Minibinder design against a Trichoderma thioesterase domain-containing protein

The target was a thioesterase domain-containing protein from Trichoderma, possibly just one domain of it.

Target sequence: MSKINNEDDIERVQDWLDKFGKDKGWVHSLIPAIKIVSTDSTLPHPSVTFSFTVQDEHTNGMGNLHGGAAATLLDFLTSTALSLVSKPGFWQMMGVSRTLNTTYMRPIPAGMEVLIHGEILQVGKRLCALRGTVRRKSDGELLCICEHNKANVDPDPKL

Starting binder sequence: MTKEEIQAFEDRLEELEALLAEVREAAKRGEGVNSQDGVVFHMSLEFVVNLFEEFIAKAKEELAS

The predicted pose of the binder on its target:
């Protein structure tokens, strides 16, 4: 089975996008502009890449992607990488965030298409470390990064 | 999933619901839960509680069929 763009992996990530697109949570309005570009379940650092086009409704008063919207994207999209390794008792519910540290390097104007990459750096039974990047699709310029640490909330599978 | 596994998810859901209630009460008093473990992205905790409910319901349907 190919570990890159595996059909089951893509379906698992798409299921999360579909769920968040129907749920009236705070990421709901962002979902229509998000598309899966690739998945890679190769150990030890499984990853997912998405495209996203900045919408006017998510911009600040200067016409650039609001910092809070960027953090929301990174929170959700890096978490979907966990679907590449999850099972009941092991990150099935994607956990809860302990930290989300974003660094904004360049403004991201409305209409710009970006690639958002979410990667598992380390994942254990209780904790994981994820990394996110946002790059301009046209030339690969790094626009934003994040470090995202989560705690698993699934019950202990030995039960 | 087995009946025992479903029960484990139900037990965990009760724990998460109690935590969510605590976070909400602290917010009403203008207090933060001063641990990143307890307060960070409380909306995410609410969403996870909803996921547990849906997952458990689906698992019960499958067991009953």
């Amino acid at each position: 089975m190919s570990k890159i763009n595996n059909e089951d992996d893509i379906e698992r990530v798409q299921d999360w996008l579909d769920k968040f697109g129907k749920d009236k949570g705070w990421v709901h309005s962002l979902i229509p502009a998000i598309k899966i570009v690739s998945t890679d379940s190769t150990l030890p650092h499984p990853s997912v890449t998405f495209s996203f086009t900045v919408q006017d409704e998510h911009t600040n008063g200067m016409g650039n992607l609001h910092g809070g919207a960027a953090a929301t994207l990174l929170d959700f999209l890096t978490s979907t990488a966990l679907s590449l390794v999850s099972k009941p008792g092991f990150w099935q519910m994607m956990g809860v965030s302990r930290t989300l540290n974003t660094t904004y390097m360049r403004p991201i104007p409305a209409g710009m298409e970006v690639l958002i990459h979410g990667e598992i750096l380390q994942v254990g039974k209780r904790l994981c470390a994820l990394r996110g990047t946002v790059r301009r699709k046209s030339d690969g310029e790094l626009l934003c990064i994040c470090e995202h640490n989560k705690a698993n909330v699934d019950p202990d599978p030995k039960l | 999933m087995t009946k025992e596994e479903i029960q484990a998810f139900e037990d965990r859901l009760e724990e998460l619901e109690a935590l969510l209630a605590e976070v909400r009460e602290a917010a009403k008093r203008g207090e933060g839960v001063n641990s990143q473990d307890g307060v960070v992205f409380h909306m995410s905790l609410e969403f996870v509680v909803n996921l547990f409910e849906e997952f458990i319901a689906k698992a019960k349907e499958e067991l009953a069929s």

All structures here were modeled, and every effect on binding is a prediction, not a measurement.

Candidate 1 changed binder valine 40 to alanine, and its complex was predicted to be looser than that of the template (the best design so far, here the starting binder). The substitution shortened a hydrophobic side chain in the second helix. Neither design had a reliable binding pose, so no contact could explain the difference.

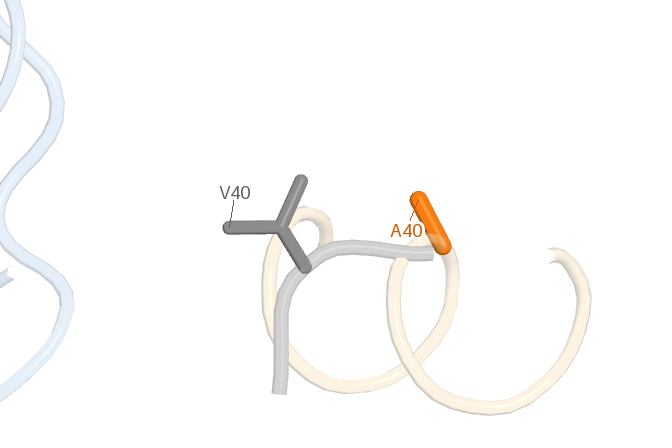
Valine 40 to alanine, with the old binder laid onto the new pose and no target residue close enough to draw; close-ups show old side chains in gray, new ones in orange and target residues in blue. These views use one predicted model apiece and draw its polar contacts as dashes; the text goes by what most predictions agree on, which may be fewer bonds.

Candidate 2 changed arginine 12 to tyrosine and valine 40 to aspartate, which together loosened predicted binding. The first helix lost a positive charge and the second gained a negative one. The pose remained uncertain, and the two effects could not be separated.

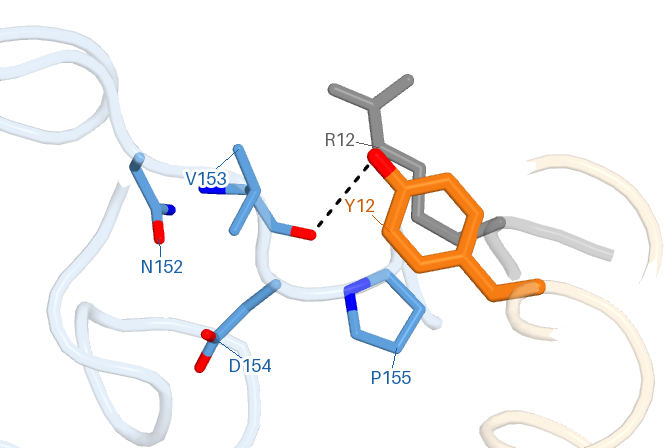
Arginine 12 to tyrosine, with target Asn152, Val153, Asp154 and Pro155.

For candidate 3, alanine 8 to leucine with phenylalanine 9 to leucine, binding was expected to be weaker than the template's. These neighbors in the first helix gained bulk and lost an aromatic ring, respectively, but there was still no dependable interface to interpret.

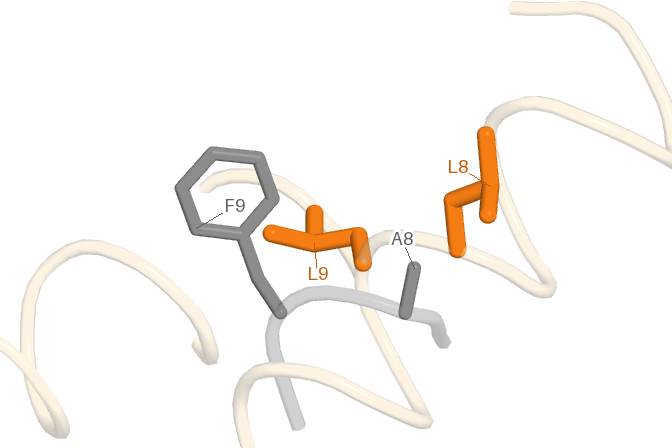
Alanine 8 and phenylalanine 9 to leucine, with the old binder laid onto the new pose and no target residue close enough to draw.

Candidate 4, methionine 43 to threonine, was predicted to form a looser complex than the template. Threonine is shorter, more polar and less suited to a helix, but without a settled pose the cause stayed unknown.

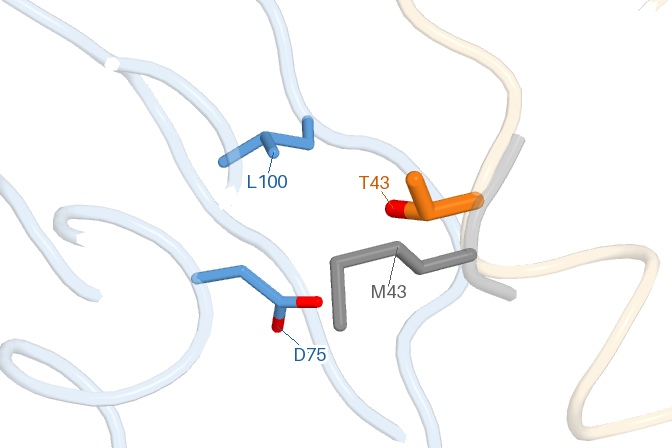
Methionine 43 to threonine, with the old binder laid onto the new pose and target Asp75 and Leu100 shown.

Candidate 5 introduced aspartate 37 to serine and valine 48 to alanine, and the pair greatly tightened predicted binding. A well-defined pose appeared, with the second helix lying along a target strand. Binder Ser37 rested against target Thr99, while binder Ala48 only grazed target Val96. Removing a charge or trimming bulk may have let the helix settle there, though neither substitution was tested alone. This design became the template.

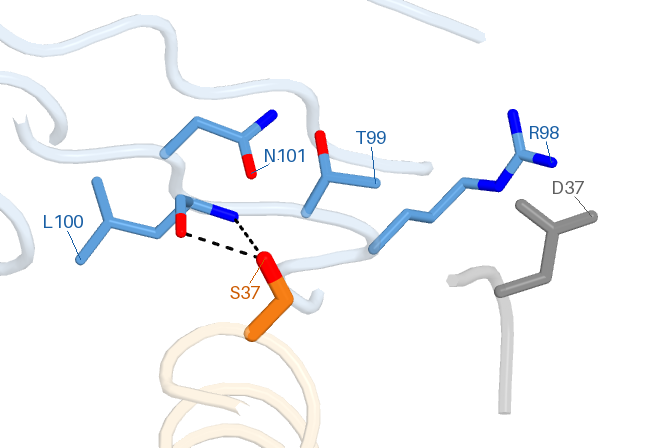
Aspartate 37 to serine, with the old binder laid onto the new pose beside target Arg98, Thr99, Leu100 and Asn101.

For candidate 6, serine 44 to isoleucine, binding was expected to be far weaker than the template's. Binder Ser44, in the second helix, had fitted against target Val96 and Ser97 and hydrogen-bonded to the Ser97 backbone. With isoleucine, no reliable pose remained. Its branched side chain has no hydroxyl to offer and was probably too large to sit so close to the strand.

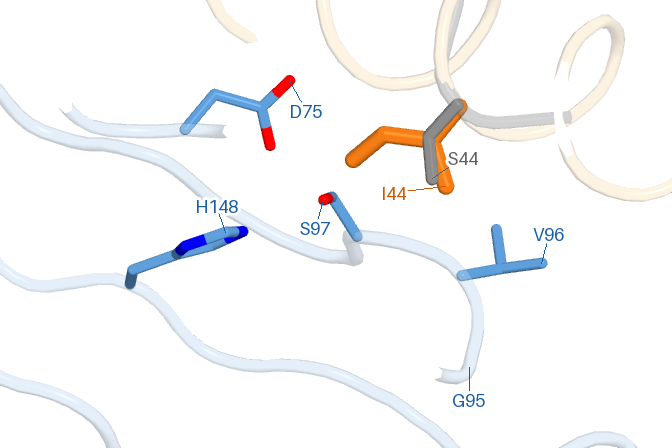
Serine 44 to isoleucine, with the variant laid onto the earlier pose near target Asp75, Gly95, Val96, Ser97 and His148.

Candidate 7, methionine 43 to glutamate, was predicted to form a tighter complex than the template. Binder Met43 had touched target Trp26, whereas the glutamate had no lasting partner. Elsewhere, binder Gln36 gained a hydrogen bond to the backbone of target Thr102, binder Phe47 met target Asp23 and Phe76, and binder Phe41 left target Val96. The benefit therefore seemed indirect, perhaps a better seating of the helix. Glu43 was carried forward.

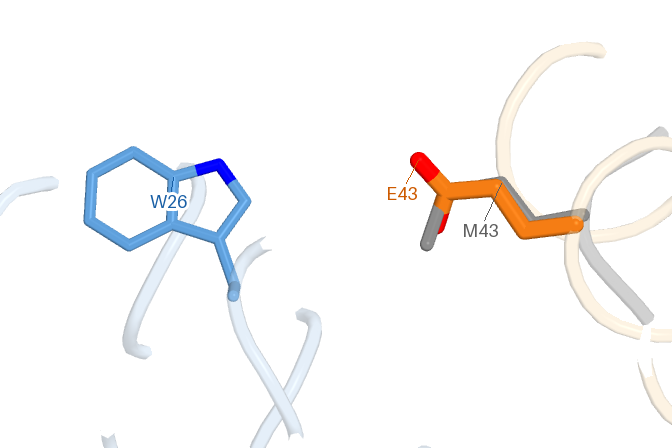
Methionine 43 to glutamate, with target Trp26.

In candidate 8, valine 40 to alanine, now made in this template, greatly loosened predicted binding. Binder Val40 had packed against target Leu100, a contact alanine did not keep. The pose shifted: binder Gln36 lost its hydrogen bonds to target Thr102, and binder Ser37 left target Thr99. Binder Leu51 and Phe52 reached target Phe20 and Pro155, respectively, without making up the loss. The hydrophobic valine probably anchored this end of the helix.

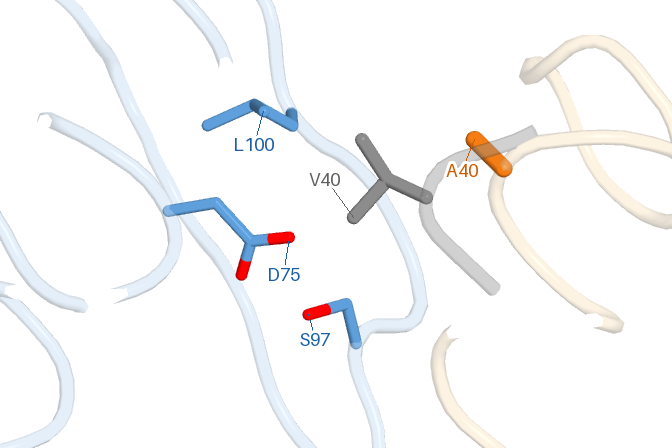
Valine 40 to alanine, with target Asp75, Ser97 and Leu100.

For candidate 9, leucine 16 to isoleucine with phenylalanine 55 to aspartate, binding was expected to be much weaker than the template's. Binder Leu16, in the first helix, had lain against target Val153, and binder Phe55, in the second, against target Met93. The variant could not be placed reliably. A charge facing a greasy methionine was a plausible cause, but the altered branching at position 16 may also have mattered.

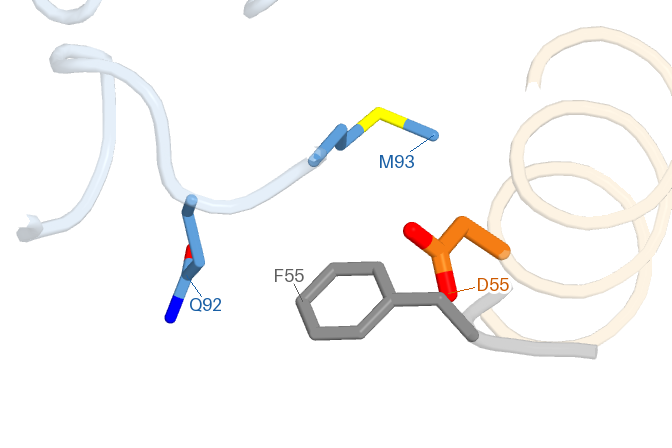
Phenylalanine 55 to aspartate, with target Gln92 and Met93.

Candidate 10 returned glutamate 43 to methionine and changed phenylalanine 52 to threonine, and its complex was predicted to be far looser than the template's. Binder Met43 touched target Trp26, Thr72 and Asp75. Binder Phe52 had bridged target Met93 and Val153, but threonine reached only Met93. The pose moved, giving the first helix new contacts with target Gln92 and Met93, while binder Gln36 and Ser37 lost target Thr102 and Thr99. Methionine had already fared worse than glutamate, so both substitutions may have contributed.

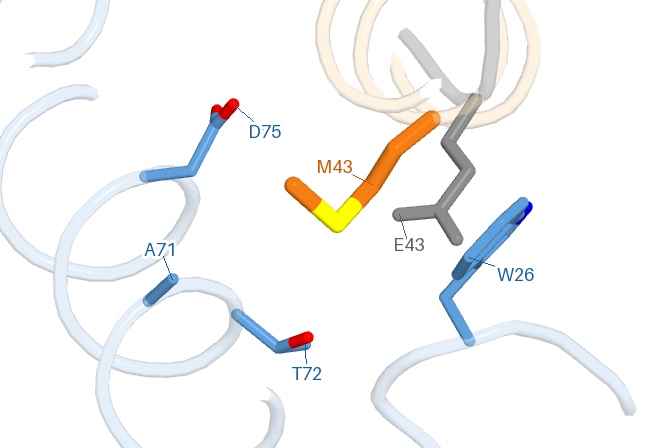
Glutamate 43 to methionine, with target Trp26, Ala71, Thr72 and Asp75.

In candidate 11, arginine 24 to glutamate left predicted binding about the same. Neither side chain at this first-helix position engaged the target consistently, which probably explains why reversing the charge mattered little. Binder Gln36 switched its backbone partner from target Thr102 to Leu100, and binder Phe52 picked up target Pro155. The template was unchanged.

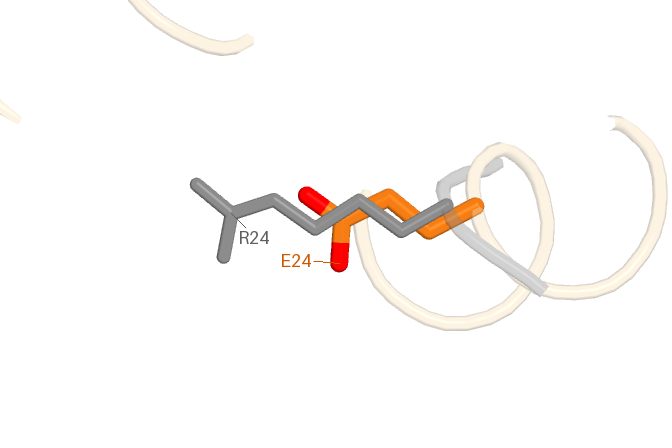
Arginine 24 to glutamate, with no target residue close enough to draw.

For candidate 12, serine 37 to asparagine with phenylalanine 55 to tyrosine, binding was expected to be on par with the template's. Like serine, binder Asn37 rested on target Thr99 and hydrogen-bonded to the backbone of target Leu100. Binder Tyr55 kept the ring contact with target Met93 and added a hydrogen bond to target Gln92. Both substitutions apparently preserved the useful chemistry, but neither was carried forward.

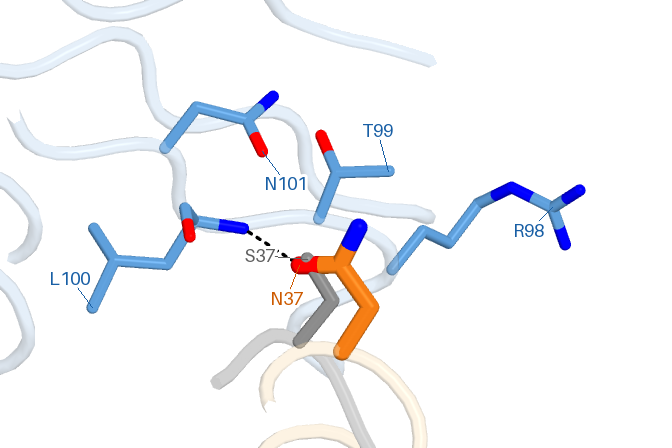
Serine 37 to asparagine, with target Arg98, Thr99, Leu100 and Asn101.

Candidate 13, arginine 12 to methionine, was predicted to form a much looser complex than the template. Binder Arg12 had hydrogen-bonded to the backbone of target Val153 and Asp154 while lying against Val153 and Pro155. With methionine the pose became uncertain. A long nonpolar chain cannot donate hydrogen bonds to backbone carbonyls, so arginine's guanidinium group was probably what held this target loop.

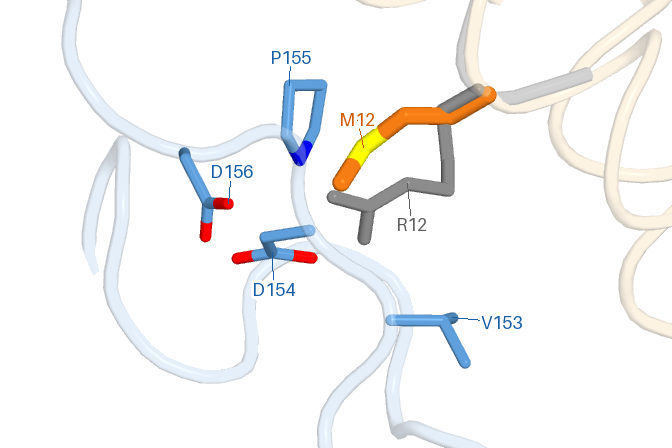
Arginine 12 to methionine, with the variant laid onto the earlier pose near target Val153, Asp154, Pro155 and Asp156.

In candidate 14, glycine 38 to alanine tightened predicted binding. Neither residue made a persistent contact with the target. Binder Gln36 traded the backbone of target Thr102 for that of Leu100, but the same trade had brought no gain in candidates 11 and 12. The contacts thus left the result unexplained, although alanine favors helices more than glycine and may have steadied the second helix. This design became the template.

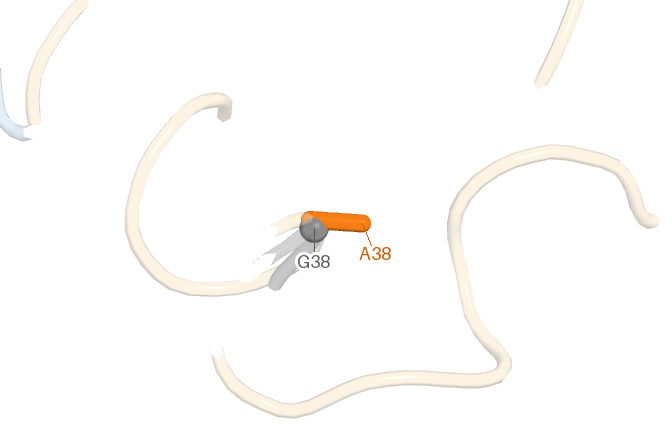
Glycine 38 to alanine, with no target residue close enough to draw.

For candidate 15, glutamine 36 to glutamate, binding was expected to match the template's. Binder Gln36, early in the second helix, had touched target Ala71 and hydrogen-bonded to target Thr102 and the Leu100 backbone. Glutamate touched Ala71 and Leu100 and hydrogen-bonded to target Tyr104 and to both the side chain and backbone of Thr102. The cost of shielding a charge from water may have offset the new bonds. Glutamine stayed.

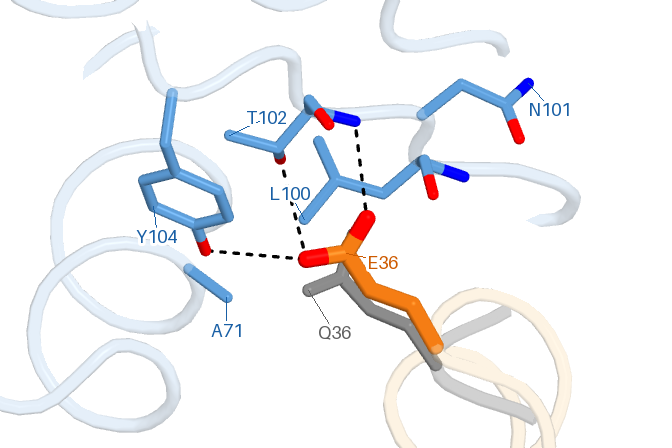
Glutamine 36 to glutamate, with target Ala71, Leu100, Asn101, Thr102 and Tyr104.

Candidate 16, phenylalanine 52 to methionine, was predicted to form a looser complex than the template. Like threonine earlier, binder Met52 kept target Met93 but lost target Val153, and a new contact between binder Phe55 and target Gln92 did not compensate. The broad, rigid ring seemed better able to span both hydrophobic partners.

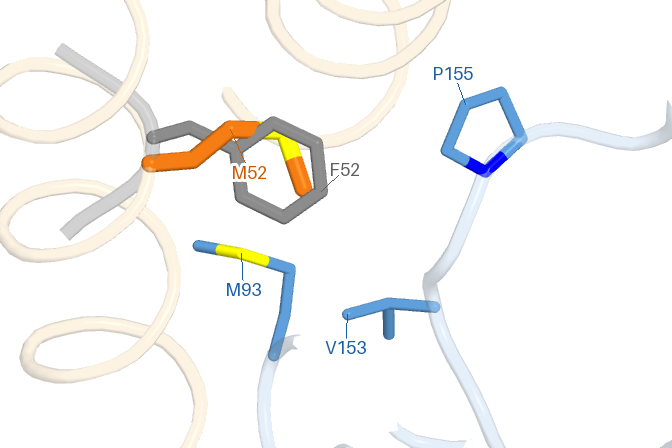
Phenylalanine 52 to methionine, with target Met93, Val153 and Pro155.

The best design overall was candidate 14, carrying Ser37, Ala38, Glu43 and Ala48. It had a well-defined modeled interface and was predicted to bind far more strongly than the starting binder.

Final binder sequence: MTKEEIQAFEDRLEELEALLAEVREAAKRGEGVNSQSAVVFHESLEFAVNLFEEFIAKAKEELAS

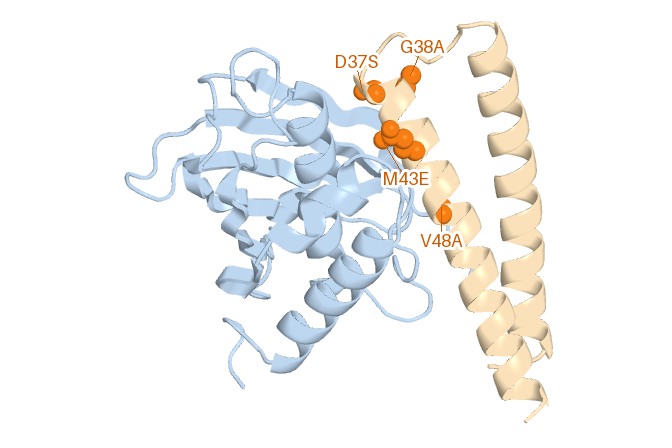
The whole final complex, with the target in pale blue, the binder in pale orange and side chains that differ from the start as orange spheres.

For this target, the predictions favored a helix set closely along the strand from target Val96 to Thr102. On that helix, they favored a hydrogen-bonding glutamine or glutamate at binder position 36, a small, neutral polar residue at 37, a hydrophobic valine at 40 against target Leu100, and a compact serine at 44 bonding to the target backbone. Alanine at 38 and glutamate at 43 were preferred without steady contacts of their own, while alanine at 48 was supported only together with Ser37.

Beyond the strand, the predictions favored arginine at binder position 12 for the backbone of target Val153 and Asp154, phenylalanine at 52 across target Met93 and Val153, and an aromatic ring at 55 against Met93. Binder Ala8, Phe9, Leu16, Phe41, Phe47 and Leu51 supplied further nonpolar packing, though none was varied alone. The changes to avoid were adding bulk at 44, shrinking 40, and removing the hydrogen-bond donors at 12 or the ring at 52. A negative charge at 37 or 55 was also suspect, on the weaker evidence of paired substitutions.